The target is a recombinase family protein from Vagococcus.

Target sequence: MKVGYTADSVAAISLREVCQEVSLIKPEDNNAAHFLEFIAKNVENEIVAFSLIDLNLQLIQLLPGLRLLHEQGKSLILLEKGVLGEISDEVTTSALYQMAVMEEEIMRSRTMEGIENARKKGLIAGRPKINERVVEKIRSLYASRQKTIREIADICGVSVGTAYKYATQEEKT

Starting antibody Fv, numbered sequentially along each chain: VH: EVQLVQSGPELKKPGASVKVSCKASGYNIIRYGMNWVRQAPGQGLEWMGWIHKKYDSITYADDFKGRFVFSLDTSVSTAYLQISSLKAEDTAVYYCERHTETSNWGQGTLVTVSS VL: DIQVTQSPSSLSASVGDRVTITCITSTDIDSVLNWYQQKPGKVPKLLISGASTLKPGVPSRFSGSGSGTDFTLTISSLQPEDVATYYCLQLYSSPLTFGQGTKVEIK

Here is the predicted structure of the unmutated complex.
């Protein structure tokens, strides 16, 4: 039995053409936990997504679900693969899982280095240097008083902590 | 060093106007936001709004829209708070605050509105 | 607007006591909250930024914790010079909102 997962009502139409059941979830509920829950409920079935773009989850958010699929020897079927179109779903799923694991390890390594540097300096460190254009955008958005700090962080592609830090940081003279 | 020096206390009658000054030294007043904060006698701190010249931003909290006007005179590095049609409930200490990670405050200006 | 409820409104404690002051916000503000100290007759002073970052020159007996909606300022061993009113300020979104303040006194 094929079961589909999407947060997009248009993609759900396409998924219903090939799937016996489609889980259409609210966009605000499309997260790592709900994806994992869906995989866990349906691990005995063939799990289908329209595309990686439609799935709209970052690689790290996919990791718990991909780990479960990997452990069960199952694949995520993609209806639209784009540039991956000649690669089997089995190989694609395995590659996504391995890349997600690598990203997790890189993030863990950066955190450990940042903890040691922060302990020595009394600061938290470990993030790549921020682009000065991004800093200026943070300051401009903050100054407008039209955005929450989370909105600024999301627009600028940084953490809330980084957004607040640069919004109030004094410039060096 | 950064210093914010505010004008002296004011005693006013209801219906008058007052203009509080906040002279900044030790930095460029254009580059950072200036908060205005009110504290009525025996009461807590209340954010009134801010002015940021670099980004051309002036924002007032809802209770301060209308009679309260923030301005800057960059030639003398001074921020101003003007209050028109003064009411008794405007009696308070008014602070300017340079809104940065160091948070520099003026010494406060007592405005007393009494008949 | 984000409401900030600070408690207690006042407290009286002995020198050496542990003092805890709480701020609760009406919505998740991540960690974007500052703590200020205002001693009698003085201007406010920033103690802690970003919920937990102690500013230079602030005694280590002061600490801040919390994220989301629940925030705490702790004085591990109250000293006579800590007599003040303490305020939290949410800076997550406009308008910026102070808590009502907590007056700390020595018994």
């Amino acid at each position: 039995m094929k079961v589909g997962y999407t947060a997009d009502s248009v993609a759900a139409i396409s998924l219903r053409e090939v799937c016996q059941e489609v889980s259409l979830i609210k966009p605000e509920d499309n997260n790592a936990a709900h994806f994992l829950e869906f995989i866990a409920k349906n691990v005995e079935n063939e799990i289908v997504a329209f595309s990686l773009i439609d799935l709209n989850l970052q690689l790290i958010q996919l990791l718990p679900g991909l780990r479960l699929l990997h452990e069960q020897g199952k694949s995520l079927i993609l209806l639209e693969k784009g540039v991956l179109g000649e690669i089997s779903d089995e190989v694609t799923t395995s590659a996504l899982y391995q890349m997600a694991v690598m990203e997790e390890e890189i993030m863990r390594s950066r955190t450990m280095e940042g903890i040691e540097n922060a302990r020595k300096k009394g600061l938290i460190a470990g993030r790549p240097k921020i682009n000065e254009r991004v800093v200026e955008k943070i300051r401009s958005l903050y100054a407008s008083r039209q955005k929450t700090i989370r909105e600024i962080a999301d627009i600028c592609g940084v953490s809330v902590g980084t957004a607040y830090k640069y919004a109030t940081q004094e410039e060096k003279t | 060093e950064v210093q914010l020096v505010q004008s002296g206390p004011e005693l006013k009658k209801p219906g008058a106007s007052v203009k509080v000054s906040c002279k900044a030294s030790g930095y460029n007043i254009i580059r950072y936001g200036m908060n205005w904060v009110r504290q009525a006698p025996g009461q807590g701190l209340e954010w009134m709004g801010w002015i940021h010249k670099k980004y051309d931003s002036i924002t007032y909290a809802d209770d301060f829209k209308g009679r309260f006007v923030f301005s800057l005179d960059t030639s003398v590095s001074t921020a101003y708070l003007q209050i028109s049609s003064l009411k008794a409930e405007d009696t308070a200490v008014y602070y300017c605050e340079r809104h940065t990670e160091t948070s520099n405050w003026g010494q406060g200006t007592l405005v007393t509105v009494s008949s | 607007d984000i409401q900030v409820t600070q408690s207690p409104s006042s407290l009286s404690a002995s020198v050496g006591d542990r003092v805890t002051i709480t701020c609760i916000t009406s919505t998740d503000i991540d960690s974007v909250l500052n703590w200020y100290q205002q001693k009698p007759g003085k201007v406010p002073k920033l103690l802690i930024s970003g919920a937990s970052t102690l500013k230079p020159g602030v005694p280590s007996r002061f600490s801040g914790s919390g994220s989301g909606t629940d925030f705490t300022l702790t004085i591990s061993s109250l000293q006579p010079e800590d007599v003040a009113t303490y305020y939290c300020l949410q800076l997550y979104s406009s308008p910026l909102t102070f808590g009502q303040g907590t007056k700390v006194e020595i018994k």

All structures and binding effects described here are computed, and none has been measured.

The first design makes the edit heavy Thr102Lys in CDR-H3, where the threonine hydrogen-bonds to target Glu170. It ranks higher than the start and becomes the baseline. The lysine packs against Glu170 and forms a salt bridge with it, and this charge pairing probably explains the gain. Elsewhere, heavy Arg31 gains a salt bridge to target Glu171, while heavy Trp50 and Thr100 lose hydrogen bonds.

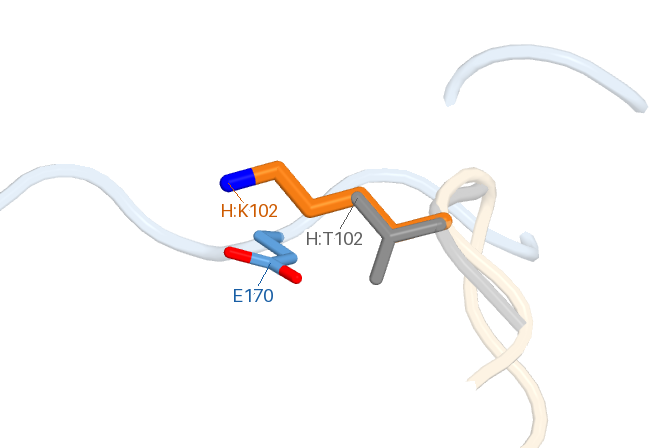
Heavy Thr102Lys beside target Glu170, with the old side chain gray, the new one orange and target residues blue. Here and below, any dashes link polar atoms that lie close in one sampled model; some don't hold up in repeat predictions, and the text doesn't count them.

Light Leu96His replaces a CDR-L3 leucine that packs against target Arg145. Predicted binding is much weaker. The histidine only grazes Arg145 and target Tyr142, which suggests that a rigid polar ring fits this spot less well than a nonpolar chain.

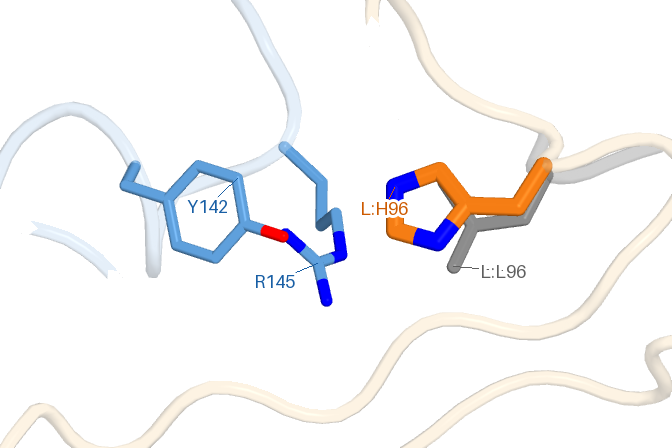
Light Leu96His with target Tyr142 and Arg145.

Heavy Arg98Tyr changes the CDR-H3 arginine that forms a salt bridge with target Glu170. This design ranks far lower, and no reliable binding pose emerges. Losing the positive charge is a plausible cause, although the new contacts cannot be assessed.

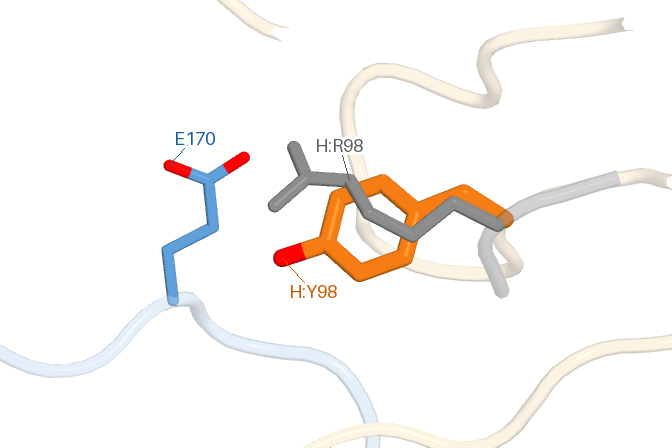
Heavy Arg98Tyr, overlaid on the baseline pose, with target Glu170.

The next design pairs heavy Tyr55Glu with heavy His99Ile. Tyr55, in CDR-H2, hydrogen-bonds to target Glu136 and lies against Glu136, Arg139, Ser140 and Ala143, while His99, in CDR-H3, packs against and hydrogen-bonds to target Tyr142. The pair is predicted to bind far worse, and its placement is uncertain. Both edits remove a ring that packs and hydrogen-bonds, so either could be responsible.

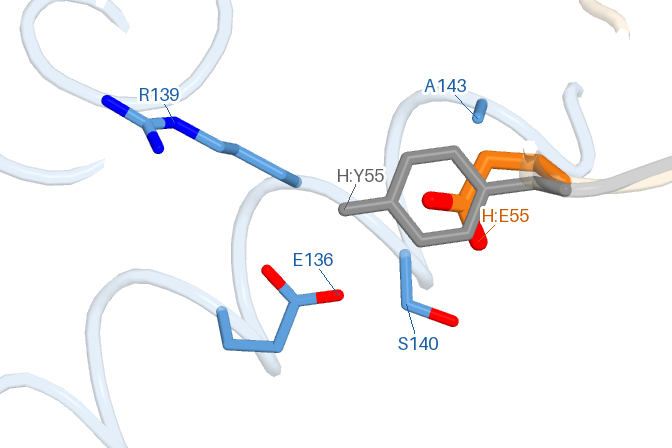
Heavy Tyr55Glu, overlaid on the baseline pose, with target Glu136, Arg139, Ser140 and Ala143.

Heavy Lys102Glu reverses the charge of the lysine paired with target Glu170. The design ranks lower, so lysine stays. The new glutamate sits close to Glu170, and heavy Glu101 stops packing against that residue. The order of lysine, then threonine, then glutamate at position 102 is consistent with an electrostatic preference.

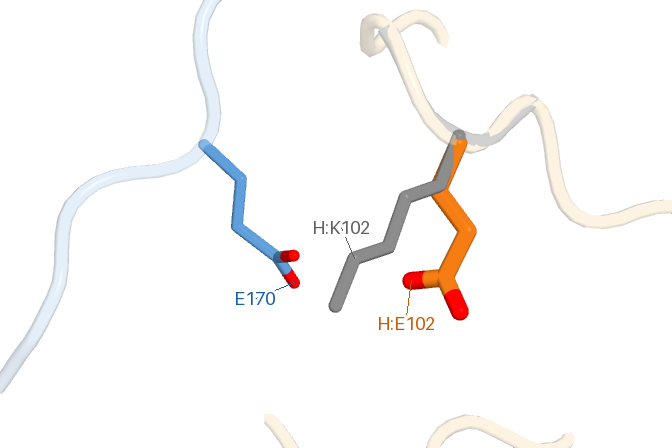
Heavy Lys102Glu with target Glu170, the baseline overlaid on the new pose.

Heavy Tyr32His comes together with light Ser49Glu. The CDR-H1 tyrosine packs against target Glu170 and hydrogen-bonds to the backbone of Glu171, whereas the framework serine makes no lasting contact. Predicted binding is stronger, and both edits enter the baseline. His32 keeps the tyrosine's contacts and also packs against Glu171. Glu49 reaches target Tyr164 with packing and a hydrogen bond, while heavy His52 loses touch with target Ala143. The added contacts may help, but neither edit can be credited alone.

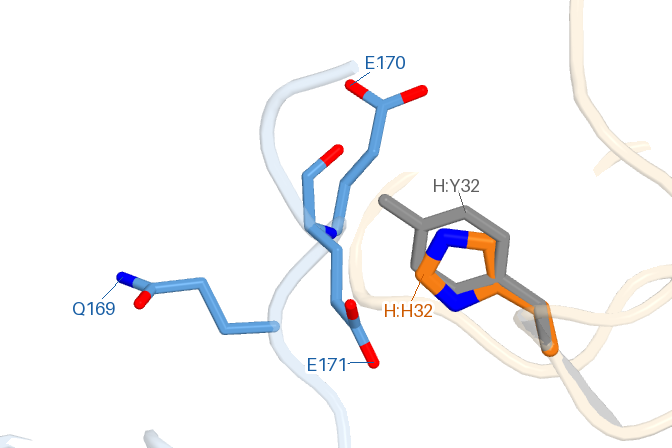
Heavy Tyr32His with target Gln169, Glu170 and Glu171, the previous baseline overlaid on the new pose.

Heavy Trp50Gln, heavy Lys54His and light Thr53Glu are tested together. In CDR-H2, Trp50 rests against target Tyr142, Ala143 and Arg145, and Lys54 forms salt bridges with target Glu136 and Glu171. Light Thr53, in CDR-L2, has no stable contact. The combination ranks far lower. Gln50 offers only a hydrogen bond to Arg145, His54 hardly reaches Glu136, and Glu53 does not engage the target. Heavy His52 regains Ala143, but the lost aromatic surface and charge pairing probably matter more.

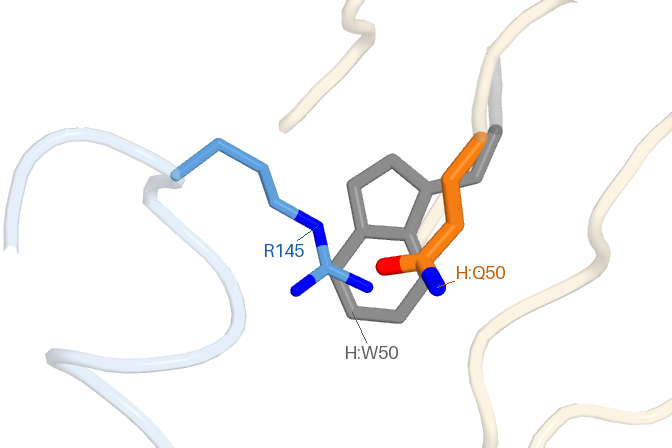
Heavy Trp50Gln with target Arg145, the baseline overlaid on the new pose.

Another design combines heavy Ile30Thr, heavy Thr59Ala and light Tyr92Gln. Ile30, in CDR-H1, has no consistent contact, and Thr59, in CDR-H2, packs against target Arg145. Tyr92, in CDR-L3, lies along target Thr148, Ile149 and Arg150, with a backbone-to-backbone hydrogen bond to Ile149. The design is predicted to bind better and becomes the baseline.

Thr30 remains unengaged, and Ala59 still meets Arg145. Gln92 keeps the backbone bond and the Thr148 packing, and trades its other packing for hydrogen bonds to the backbone of Ile149 and Arg150. Light Asp28 gains a hydrogen bond to Arg150 and heavy His99 reaches target Thr168, while light Ser93 leaves Thr148. The new polar contacts may explain the gain, though no edit is isolated.

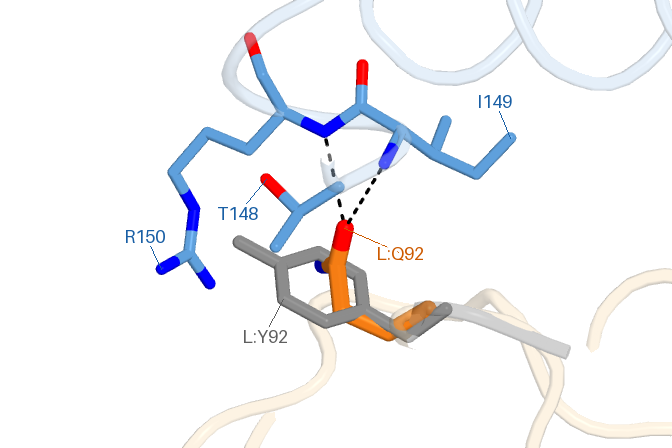
Light Tyr92Gln with target Thr148, Ile149 and Arg150.

Light Asp30Ser and light Glu49Asn each remove a negative charge. Asp30, in CDR-L1, forms a salt bridge with target Arg150 and packs against Val160, and Glu49 contacts target Tyr164. Predicted binding is weaker. Ser30 has only a hydrogen bond to Arg150, whereas Asn49 preserves the Tyr164 contacts and light Gln92 gains packing against target Ile149. The lost Asp30 contacts are therefore the likelier cause.

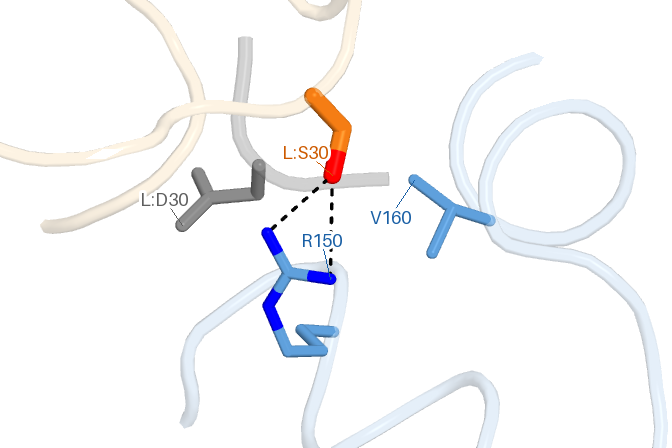
Light Asp30Ser with target Arg150 and Val160.

Heavy Thr100Ser and heavy Glu101Ser shorten neighboring CDR-H3 side chains. Thr100 packs against target Glu170. Glu101 packs against target Gln169 and hydrogen-bonds to the backbone of Thr168 and Glu170, despite lying near the like charge of Glu170. The design ranks lower. Ser100 hydrogen-bonds to Glu170, but Ser101 keeps only the Thr168 bond. Heavy Lys102 also loses its salt bridge, and heavy Arg98 and His99 lose packing, so the loop's looser fit seems to outweigh any relief from repulsion.

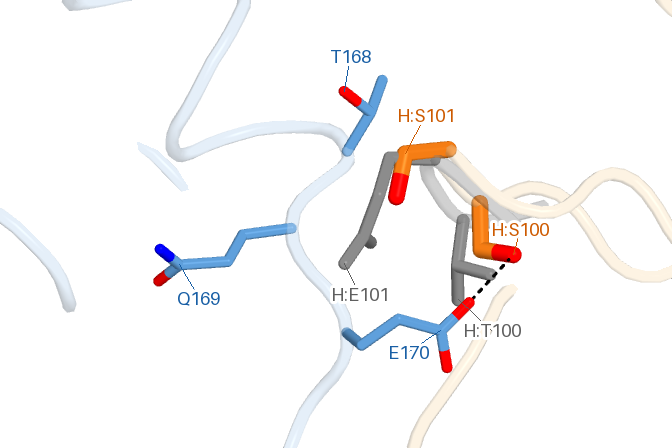
Heavy Thr100Ser and Glu101Ser with target Thr168, Gln169 and Glu170.

Light Glu49Leu puts a nonpolar side chain where the glutamate packs against and hydrogen-bonds to target Tyr164. Predicted binding is about the same, and the baseline keeps glutamate. Leucine scarcely meets Tyr164, suggesting that this framework contact contributes little.

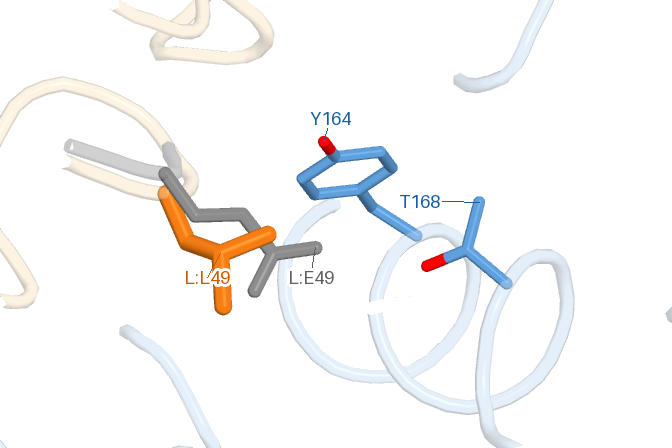
Light Glu49Leu with target Tyr164 and Thr168.

Heavy Tyr55Val is combined with light Asp28Leu and light Asp30Glu. Tyr55 covers the target helix from Glu136 to Ala143. Both CDR-L1 aspartates form salt bridges with target Arg150, and Asp30 also touches Val160. This design ranks far lower and yields no dependable pose. Disturbing separate contact patches at once may be the reason, but their shares cannot be separated.

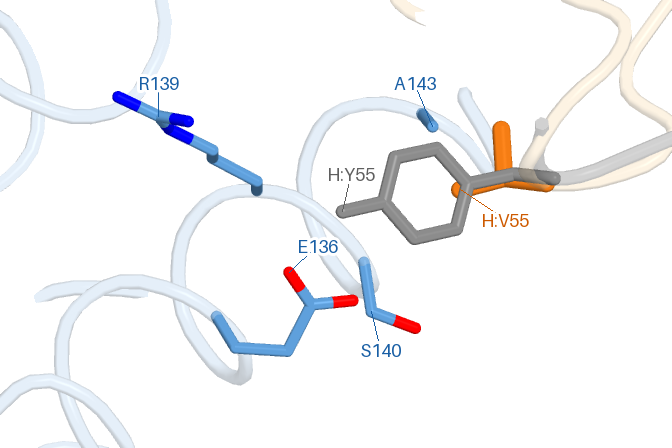
Heavy Tyr55Val, overlaid on the baseline pose, with target Glu136, Arg139, Ser140 and Ala143.

Heavy His99Tyr and heavy Thr100Arg enlarge adjacent CDR-H3 residues. His99 hydrogen-bonds to target Tyr142 and packs against it and Thr168, while Thr100 lies against target Glu170. The design is predicted to bind much worse, with no trustworthy pose. Although arginine could complement Glu170, the larger side chains may crowd the loop.

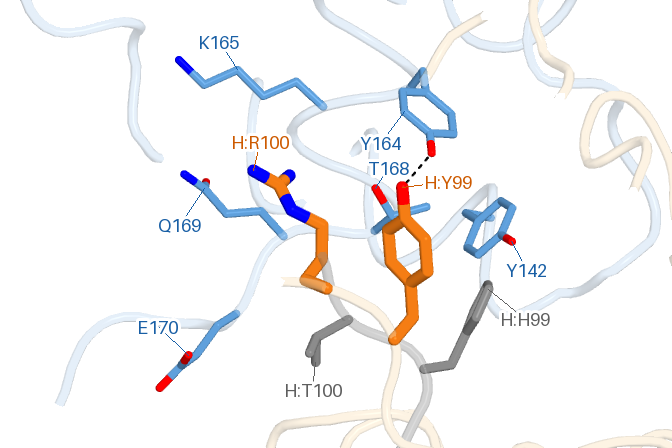
Heavy His99Tyr and Thr100Arg with target Tyr142, Tyr164, Lys165 and Thr168 to Glu170.

Heavy Ser57Asp alters a CDR-H2 serine that hydrogen-bonds to the backbone of target Ala143. Predicted binding is far weaker. Aspartate packs against target Ala143 and Ser144 without that bond, probably because a carboxylate cannot donate one to a backbone carbonyl. Heavy Trp50 and His52 and light Gln92 gain contacts, but heavy Arg31 loses its salt bridge to target Glu171 and heavy His99 leaves target Thr168.

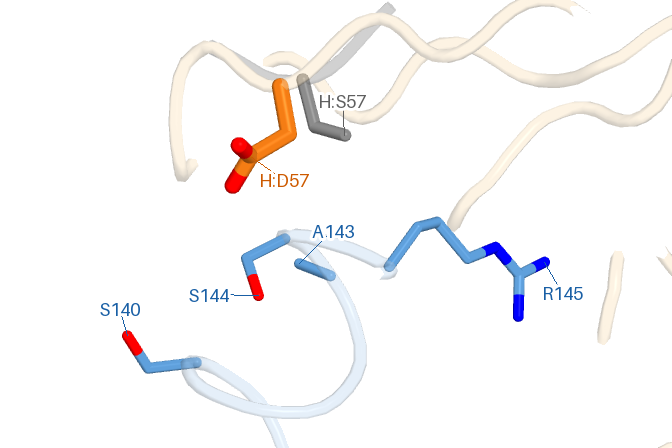
Heavy Ser57Asp with target Ser140, Ala143, Ser144 and Arg145.

Heavy His32Ser removes the ring that packs against target Glu170 and Glu171 and hydrogen-bonds to the Glu171 backbone. The ranking is essentially unchanged, and histidine is retained. Serine makes no persistent contact, so these interactions appear dispensable. With light position 49 also tolerant, the contacts leave the earlier gain from heavy Tyr32His and light Ser49Glu unexplained.

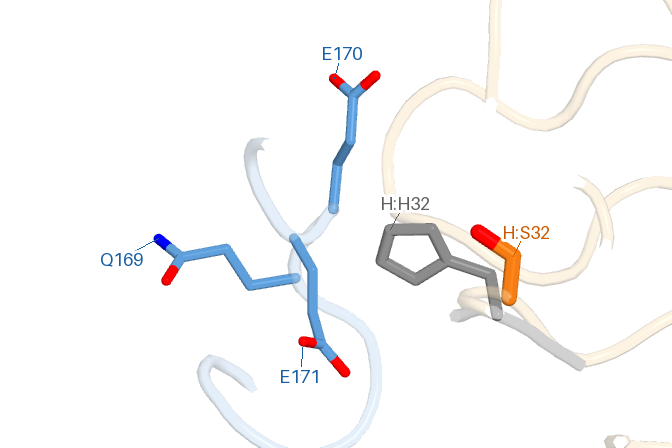
Heavy His32Ser with target Gln169, Glu170 and Glu171.

The best design overall carries heavy Ile30Thr, Tyr32His, Thr59Ala and Thr102Lys with light Ser49Glu and Tyr92Gln. It is predicted to bind far better than the start, and its interface is modelled with confidence.

Best design: VH: EVQLVQSGPELKKPGASVKVSCKASGYNITRHGMNWVRQAPGQGLEWMGWIHKKYDSIAYADDFKGRFVFSLDTSVSTAYLQISSLKAEDTAVYYCERHTEKSNWGQGTLVTVSS VL: DIQVTQSPSSLSASVGDRVTITCITSTDIDSVLNWYQQKPGKVPKLLIEGASTLKPGVPSRFSGSGSGTDFTLTISSLQPEDVATYYCLQLQSSPLTFGQGTKVEIK

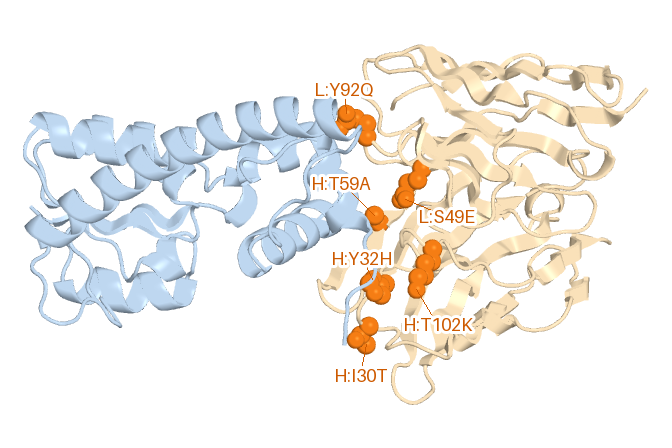
The whole complex, with the target pale blue, the binder pale orange and side chains that differ from the start as orange spheres.

The predictions favor positive charge at heavy 98 and 102, facing target Glu170. They also favor a small hydrogen-bond donor at heavy 57 for the target Ala143 backbone, and leucine at light 96 against target Arg145. Each of these preferences rests on single edits.

Combined edits give less direct support for aromatic heavy Trp50 and Tyr55 over target residues 136 to 145, heavy Lys54 between target Glu136 and Glu171, and heavy His99 against target Tyr142. The same holds for the aspartates at light 28 and 30 beside target Arg150, and for a polar glutamine at light 92 along the neighboring target backbone. Heavy 32 and light 49 appear tolerant. The predictions argue against acids at heavy 57 or 102, against stripping the aromatic rings from CDR-H2, and against the paired edits that shrink or enlarge heavy residues 99 to 101.